The starting design is an 86-residue helical minibinder, directed against a bacterial coenzyme Q-binding protein of the COQ10 START domain family.

Target: MIVVERRRTVAAPRSSVWAVLVDPWRFGDWWPRAVSSERAGAGAWRARLAPPRRPQATVTAVFERCETHEPTRFVFRQRVDGTPFGRTFRRVEWAFELARRGDGVSERTEIAATARVELKGLGRLGSLQVRRAFRRTADSALARLDALLAGDPRKA

Starting design: MTEKEKKAIIKYLKGKINGAIKEVQSMDVKTTEDAQKVANIVNAPEIVMDIYTKDSPEVEAAMEANVQKLDKVENKKMAKLRKLEA

Structure prediction before any mutation:
């Protein structure tokens, strides 16, 4: 099991961060390489991802809600079985935890993003590279959330 | 990353790309659902490959021929679908 945890404090109320995190239609605004996202049944959503070398192409990834404890903890996993991602990954799970810092107009939110990743077969040879990649993904997601919330917190 | 690790990763990635090539070649693409399956088979390995190549130009260079072949196979299938939709 590879476990990666990254943190970022954003200048937004916890309720605003929560509203973005749990909205499947907003996932494409902050998830790395996601160009769009839509609900795909109860507790699931489908994102269209742009591959790094072919930004005009798309690959679909389906995500499923695992835990929802408003406004502090949101856990979801990528559905990898029966998809091409299942050749490399046995499990990909993400947990987002929100902690309030201050209150009122000064409220900030610390976001902890944790990835739990299980590799299959010879993919385990690159566990360090996978750790680095998921660290970069977490940092990018947190940076995009920060930018999204800083643009217009009142729209939330 | 050691030279032994680079060679093992290159072999692993070539196996994944060649497997994707074979899978796409065996498909008959008649619908947009089929086309999305092809796109997923082609592009999921590219996302995975980026994990191993992002900080290793040598590994990335070693994969170029395999990636080009996969692109050609995908383009052939997509061209067939575009004719059916026209």
């Amino acid at each position: 099991m590879i476990v990666v945890e990254r943190r970022r404090t954003v200048a937004a109320p916890r309720s605003s961060v929560w509203a973005v995190l749990v909205d499947p239609w907003r996932f494409g605004d902050w998830w790395p390489r996601a160009v769009s996202s839509e609900r795909a049944g109860a507790g699931a959503w489908r994102a269209r991802l742009a591959p790094p070398r072919r930004p005009q192409a798309t690959v679909t990834a389906v995500f499923e809600r695992c835990e929802t404890h408003e406004p502090t903890r949101f856990v979801f996993r990528q559905r990898v079985d029966g998809t091409p991602f299942g050749r490399t990954f046995r499990r990909v799970e993400w947990a987002f935890e929100l902690a309030r810092r201050g209150d009122g107009v000064s409220e900030r939110t610390e976001i902890a993003a944790t990835a739990r990743v299980e590799l299959k077969g010879l993919g385990r040879l690159g566990s360090l590279q996978v750790r680095r990649a998921f660290r970069r993904t977490a940092d990018s997601a947190l940076a995009r959330l920060d930018a999204l919330l800083a643009g217009d917190p009142r729209k939330a | 990353m050691t030279e032994k690790e680079k060679k093992a990763i290159i072999k692993y990635l070539k196996g994944k790309i060649n497997g994707a090539i074979k899978e796409v070649q065996s498909m008959d693409v008649k619908t947009t659902e089929d086309a999305q399956k092809v796109a997923n088979i082609v592009n999921a390995p590219e996302i995975v490959m980026d994990i191993y190549t992002k900080d290793s130009p040598e590994v990335e260079a070693a994969m170029e021929a395999n990636v080009q072949k996969l692109d050609k196979v995908e383009n052939k299938k997509m061209a067939k679908l575009r004719k059916l939709e026209a």

The binder's second helix lies along the target, setting Ala44, Ile47 and Val48 against a nonpolar patch around target Phe85. The first helix reaches target Arg87 and Thr88, while acidic residues on the third pair with Arg53 and Arg54 in a target loop. All structures and binding outcomes here are computed, and none is measured. Each candidate is compared with the template, the best design up to that point.

## Positions 44 and 74

With valine in place of Ala44 and alanine in place of Glu74, the candidate is probably a weaker binder than the template. Valine keeps alanine's contacts with target Pro84 and Phe85 and adds Val59, but position 74 loses its salt bridge to target Arg54. Either replacement could be responsible, and neither is kept.

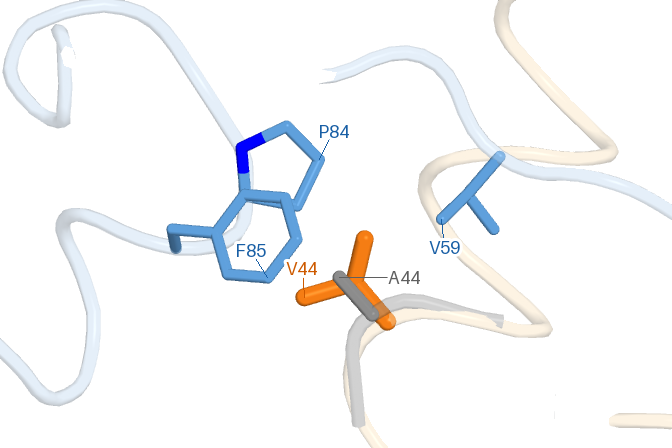
Valine (orange) in place of Ala44 (gray), with target Val59, Pro84 and Phe85 (blue). Each close-up shows one of several predicted models, with close polar atoms joined by dashes; only those that persist from model to model count as bonds in the text.

## Position 51

Proline in place of Ile51 sends predicted affinity up. Isoleucine rests against target Gln129, Val130 and Ala133. Proline retains Ala133, and its backbone accepts a hydrogen bond from target Arg136. Its compact, rigid ring may help the end of the second helix settle differently. This candidate becomes the template.

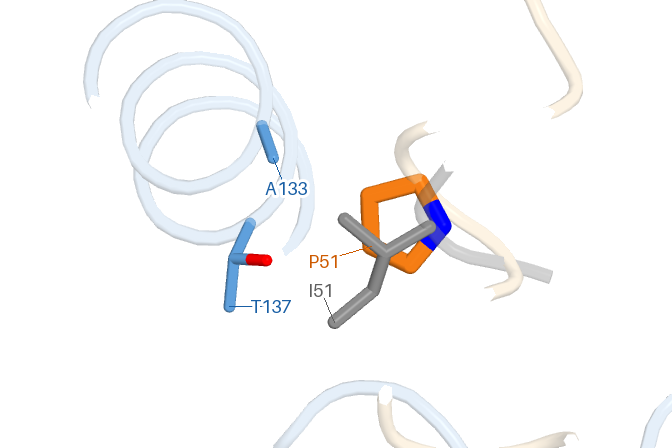
Proline in place of Ile51, with the old binder overlaid on the new pose, near target Ala133 and Thr137.

## Positions 52 and 71

Alanine in place of Tyr52, together with glutamate in place of Asp71, is predicted to weaken binding greatly. In the template, the tyrosine covers target Leu125, Gln129, Val130 and Ala133, and the aspartate pairs with target Arg54. The candidate cannot be placed reliably on the target and is set aside.

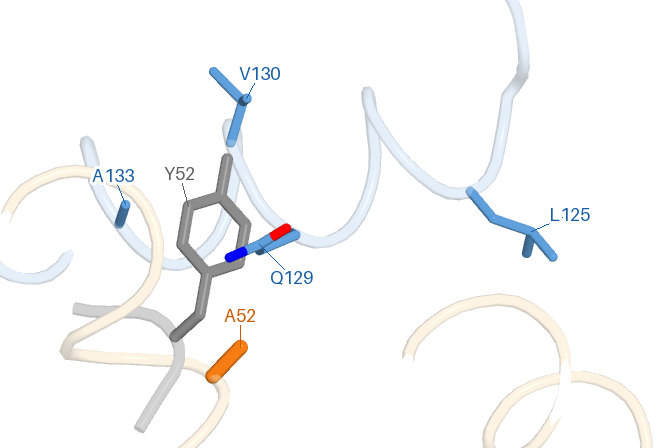
Alanine in place of Tyr52, with target Leu125, Gln129, Val130 and Ala133.

## Position 8

For serine in place of Ala8, the computed outcome is a large loss. The alanine only grazes target Leu125, yet the candidate finds no dependable binding position. Serine is more polar and less favorable in a helix, but so slight a contact does not explain the result.

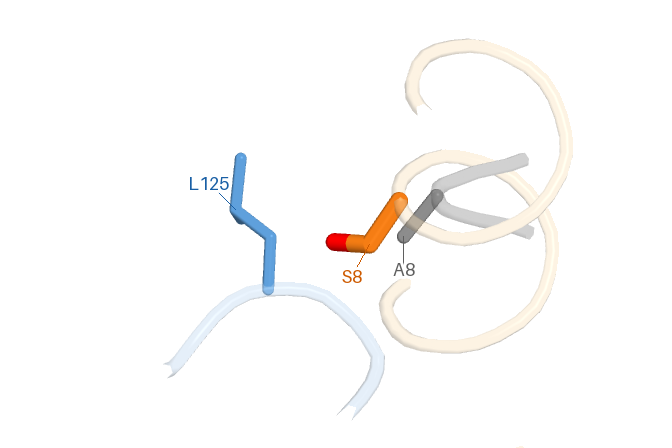
Serine in place of Ala8, beside target Leu125.

## Positions 9 and 46

With aspartate in place of Ile9 and alanine in place of Glu46, the candidate is probably a far weaker binder. Position 9 trades packing on target Gln129 for a hydrogen bond to it and a salt bridge to target Arg132. Position 46 loses its salt bridge and hydrogen bond to target Arg53. The new polar contacts may fail to repay that loss, though the two effects cannot be separated.

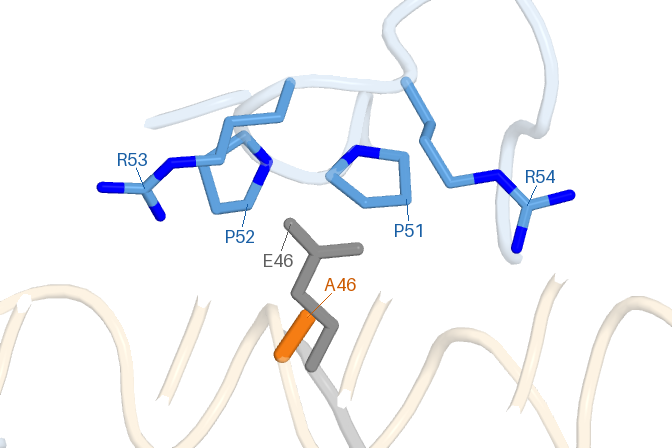
Alanine in place of Glu46, with target Pro51, Pro52, Arg53 and Arg54.

## Position 79

Lysine in place of Ala79 lowers predicted affinity. Neither side chain makes lasting contact with the target, so any effect is presumably indirect. Elsewhere, binder Gln36 and Asn40 lose hydrogen bonds to the backbone of target Thr58 and Thr60. The template stands.

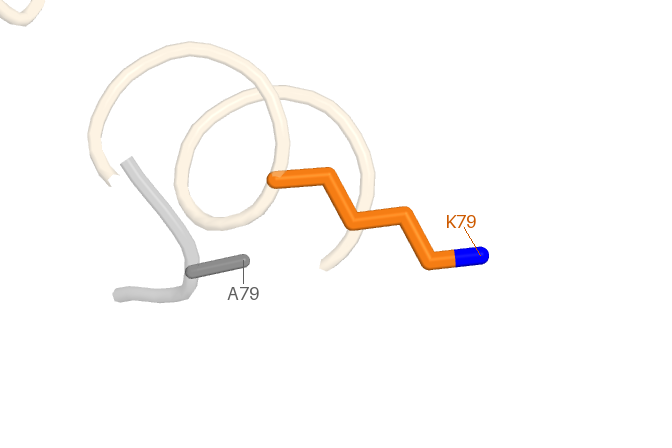
Lysine in place of Ala79, with no target residue close enough to draw.

## Positions 48 and 71

Glutamine in place of Val48, with glutamate in place of Asp71, is expected to weaken binding sharply. No credible complex emerges. Valine nestles among target Phe85, Thr88 and Phe89, where a longer, polar side chain would plausibly fit poorly, although this pair alone cannot establish the cause.

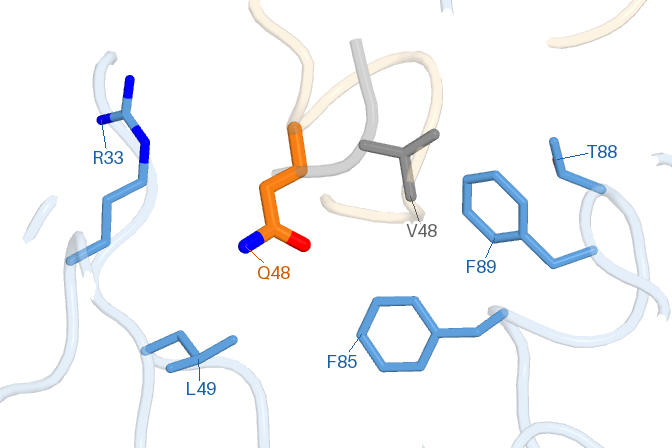
Glutamine in place of Val48, with target Phe85, Thr88 and Phe89.

## Position 71

For glutamate in place of Asp71 alone, the modelled outcome is a gain. Both acids lie against target Arg54 and form a salt bridge with it, so the extra methylene may simply permit better geometry. This candidate becomes the template. Its result also points to the replacements of Tyr52 and Val48 as the likely liabilities in the earlier pairs containing Glu71.

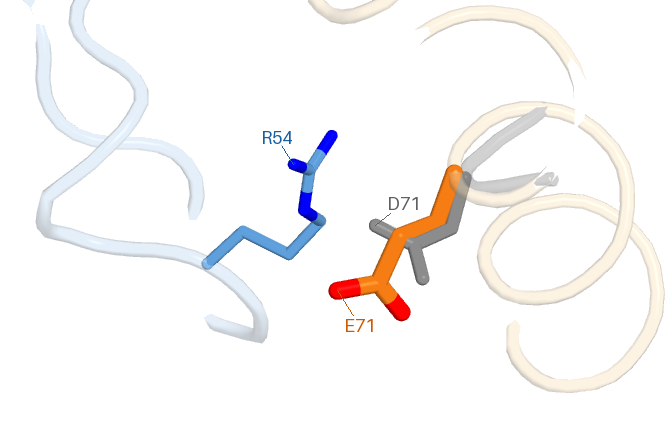
Glutamate in place of Asp71, beside target Arg54.

## Position 12

With threonine in place of Tyr12, the candidate is probably a much weaker binder. Its position on the target becomes uncertain. Tyrosine only brushes target Thr88 in this template, so the contacts offer little explanation. A short, branched side chain may lack the necessary reach or suit the helix less well.

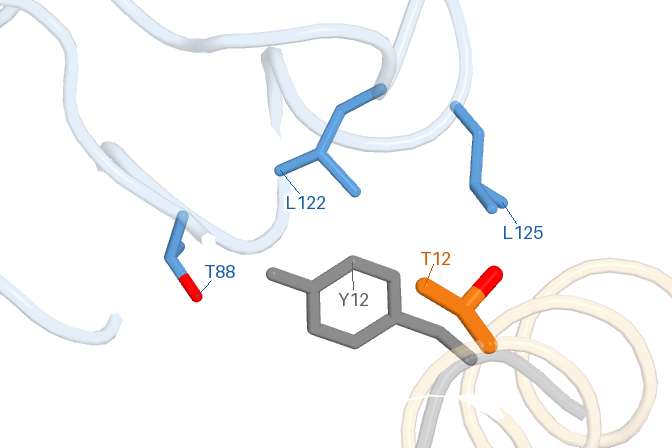
Threonine in place of Tyr12, overlaid on the earlier design's pose, with target Thr88, Leu122 and Leu125.

## Position 55

Glutamate in place of Asp55 brings predicted affinity down. The salt bridge to target Arg136 survives, and glutamate now packs against that arginine while binder Lys54 ceases to. The contacts give no clear cause, but lengthening an acid is evidently not helpful everywhere. Aspartate stays.

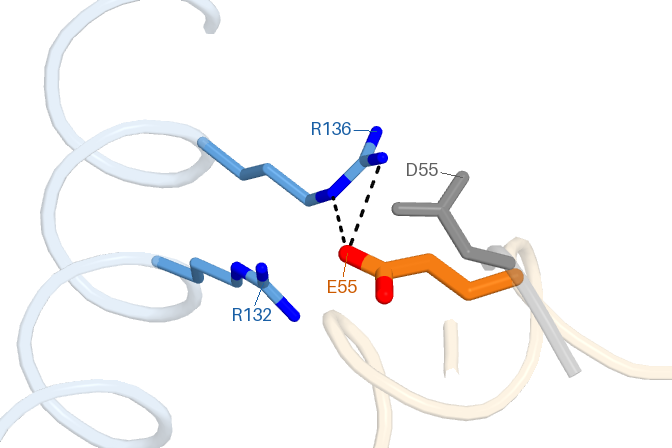
Glutamate in place of Asp55, with target Arg132 and Arg136.

## Positions 43 and 52

Tyrosine in place of Asn43, with alanine in place of Tyr52, is predicted to weaken binding severely. Position 43 keeps target Pro51 and exchanges Ala57 for Val59, but gives up its hydrogen bond to target Arg54. Position 52 goes from packing on target Gln129 and Ala133 to scarcely reaching Gln129. Both losses may contribute, and the template is unchanged.

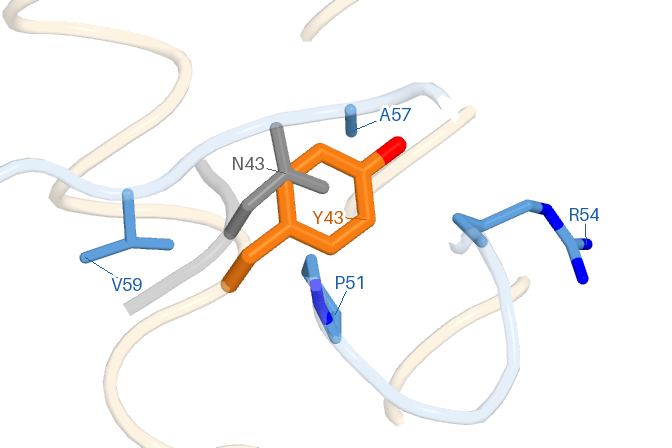
Tyrosine in place of Asn43, with target Pro51, Arg54, Ala57 and Val59.

## Positions 16 and 46

For glycine in place of Lys16 and aspartate in place of Glu46, the computed outcome is a large gain. Aspartate preserves the packing on target Pro51, Pro52 and Arg53 and the hydrogen bond to the Arg53 backbone, and adds a salt bridge that glutamate lacks in this template. Lysine only skims target Arg87 and Thr88. Removing it may relieve charge repulsion and make room for binder Tyr12, which now packs on Arg87 and hydrogen-bonds to it through its own backbone. The credit cannot be divided, and both replacements enter the template.

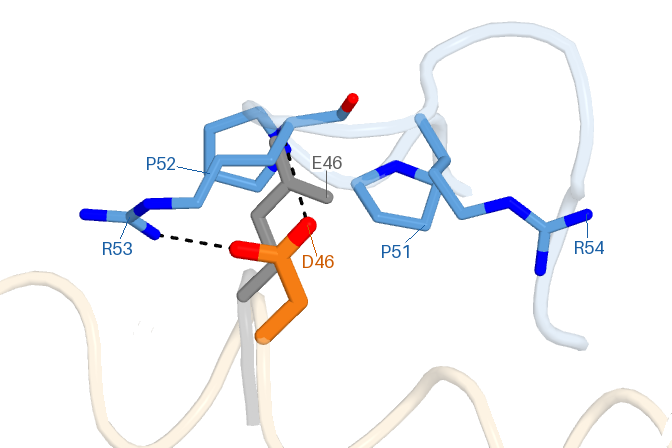
Aspartate in place of Glu46, with target Pro51, Pro52, Arg53 and Arg54.

## Position 41

With alanine in place of Ile41, the candidate is probably the weaker binder. Both side chains make only glancing contact with target Pro84, but binder Tyr12 loses its hold on target Arg87. The isoleucine may support the arrangement of the binder's helices, and it is retained.

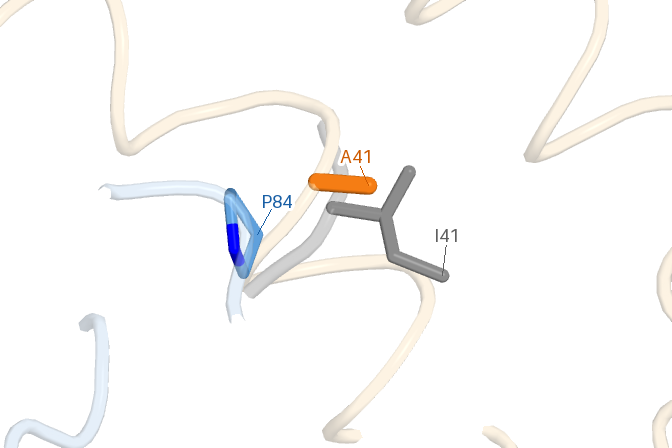
Alanine in place of Ile41, beside target Pro84.

## Positions 9 and 55

Phenylalanine in place of Ile9, with glutamate in place of Asp55, sends predicted affinity far down. Like the isoleucine, the ring makes only marginal contact. Position 55 keeps its salt bridge, in this template to target Arg132, but loses a hydrogen bond to target Gln129. Binder Asp50 and Thr53 also let go of target Arg53. Neither replacement is kept.

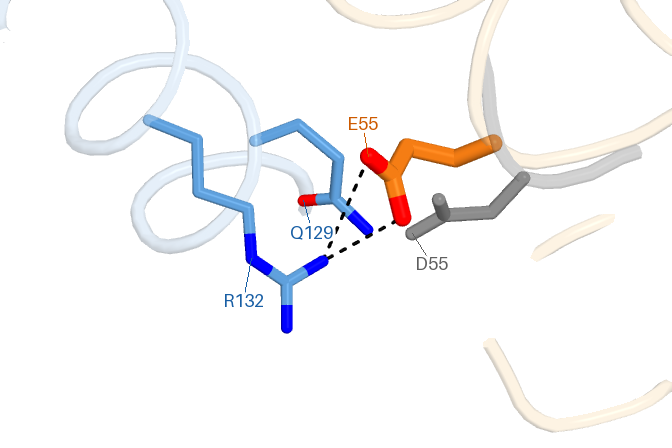
Glutamate in place of Asp55, with target Gln129 and Arg132.

## Positions 52 and 55

Alanine in place of Tyr52, with glutamate in place of Asp55, is expected to weaken binding. Alanine cannot reproduce the tyrosine's hydrogen bond to the backbone of target Gly123 or its packing on Gly123, Gly126 and Val130. These glycines leave an open helical surface that plausibly suits a broad ring. Glutamate again lacks the hydrogen bond to target Gln129, and the template stands.

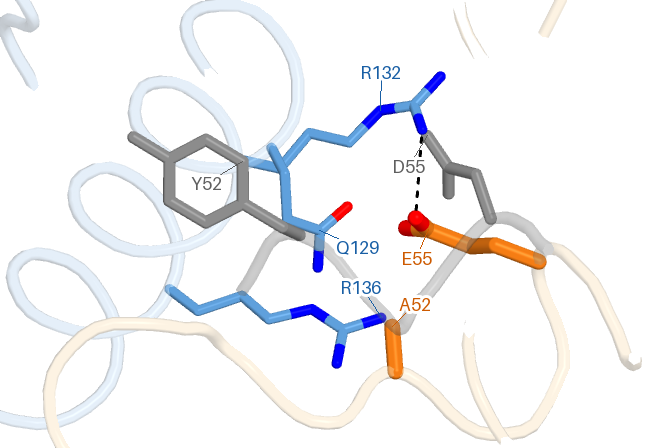
Alanine in place of Tyr52 and glutamate in place of Asp55, with the old binder overlaid on the new pose, near target Gln129, Arg132 and Arg136.

## Positions 8 and 43

For serine in place of Ala8 and tyrosine in place of Asn43, the modelled outcome is a loss. Serine, like alanine, just reaches target Leu125. Tyrosine spreads over target Pro51, Arg54 and Ala57 but forfeits the hydrogen bond to Arg54. Since serine fares poorly alone on an earlier template, the loss cannot be assigned to tyrosine.

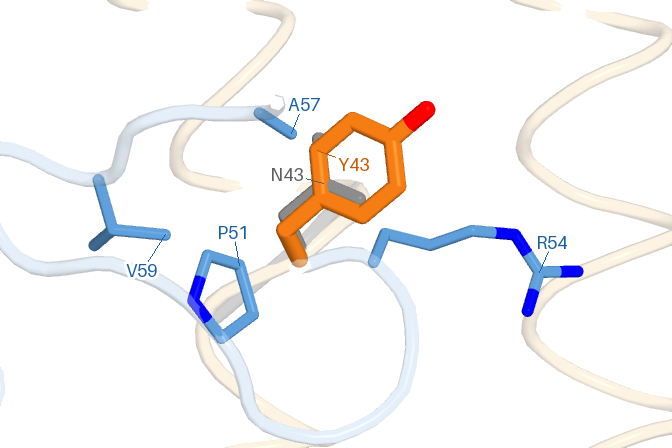
Tyrosine in place of Asn43, with target Pro51, Arg54, Ala57 and Val59.

## The resulting design

The best design carries glycine in place of Lys16, aspartate in place of Glu46, proline in place of Ile51 and glutamate in place of Asp71. It is predicted to bind far better than the start, with a confidently modelled interface.

Final design: MTEKEKKAIIKYLKGGINGAIKEVQSMDVKTTEDAQKVANIVNAPDIVMDPYTKDSPEVEAAMEANVQKLEKVENKKMAKLRKLEA

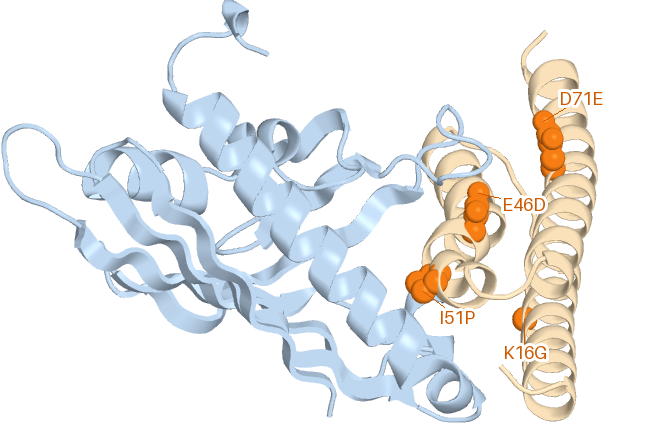
The final complex, with the target pale blue, the binder pale orange and the side chains that differ from the start as orange spheres.

The predictions favor a compact nonpolar center, with binder Ala44, Ile47 and Val48 covering target Leu49, Val59, Pro84, Phe85 and Phe89. Beside it, they favor binder Pro51 and the rings of Tyr12 and Tyr52 along the target helix from Leu122 to Ala133. Binder Gln36 and Asn40 supply amides that hydrogen-bond to the strand at target Thr58 and Thr60.

The target's arginines call for acids. Binder Asp46, Asp50, Glu60 and Glu64 surround target Arg53, binder Glu71 and Glu74 pair with target Arg54, and binder Asp55 meets target Arg132. Length appears to matter, with glutamate favored at 71 and aspartate at 55. Aspartate at 46 has support only in combination with glycine at 16.

The predictions argue against shrinking either tyrosine, making position 48 polar or lengthening Asp55, and candidates that remove an acid facing the target's arginine loop also fare worse. Binder Ala8, Ile41 and Ala79 deserve caution too, since replacing them lowers predicted binding despite little or no contact with the target.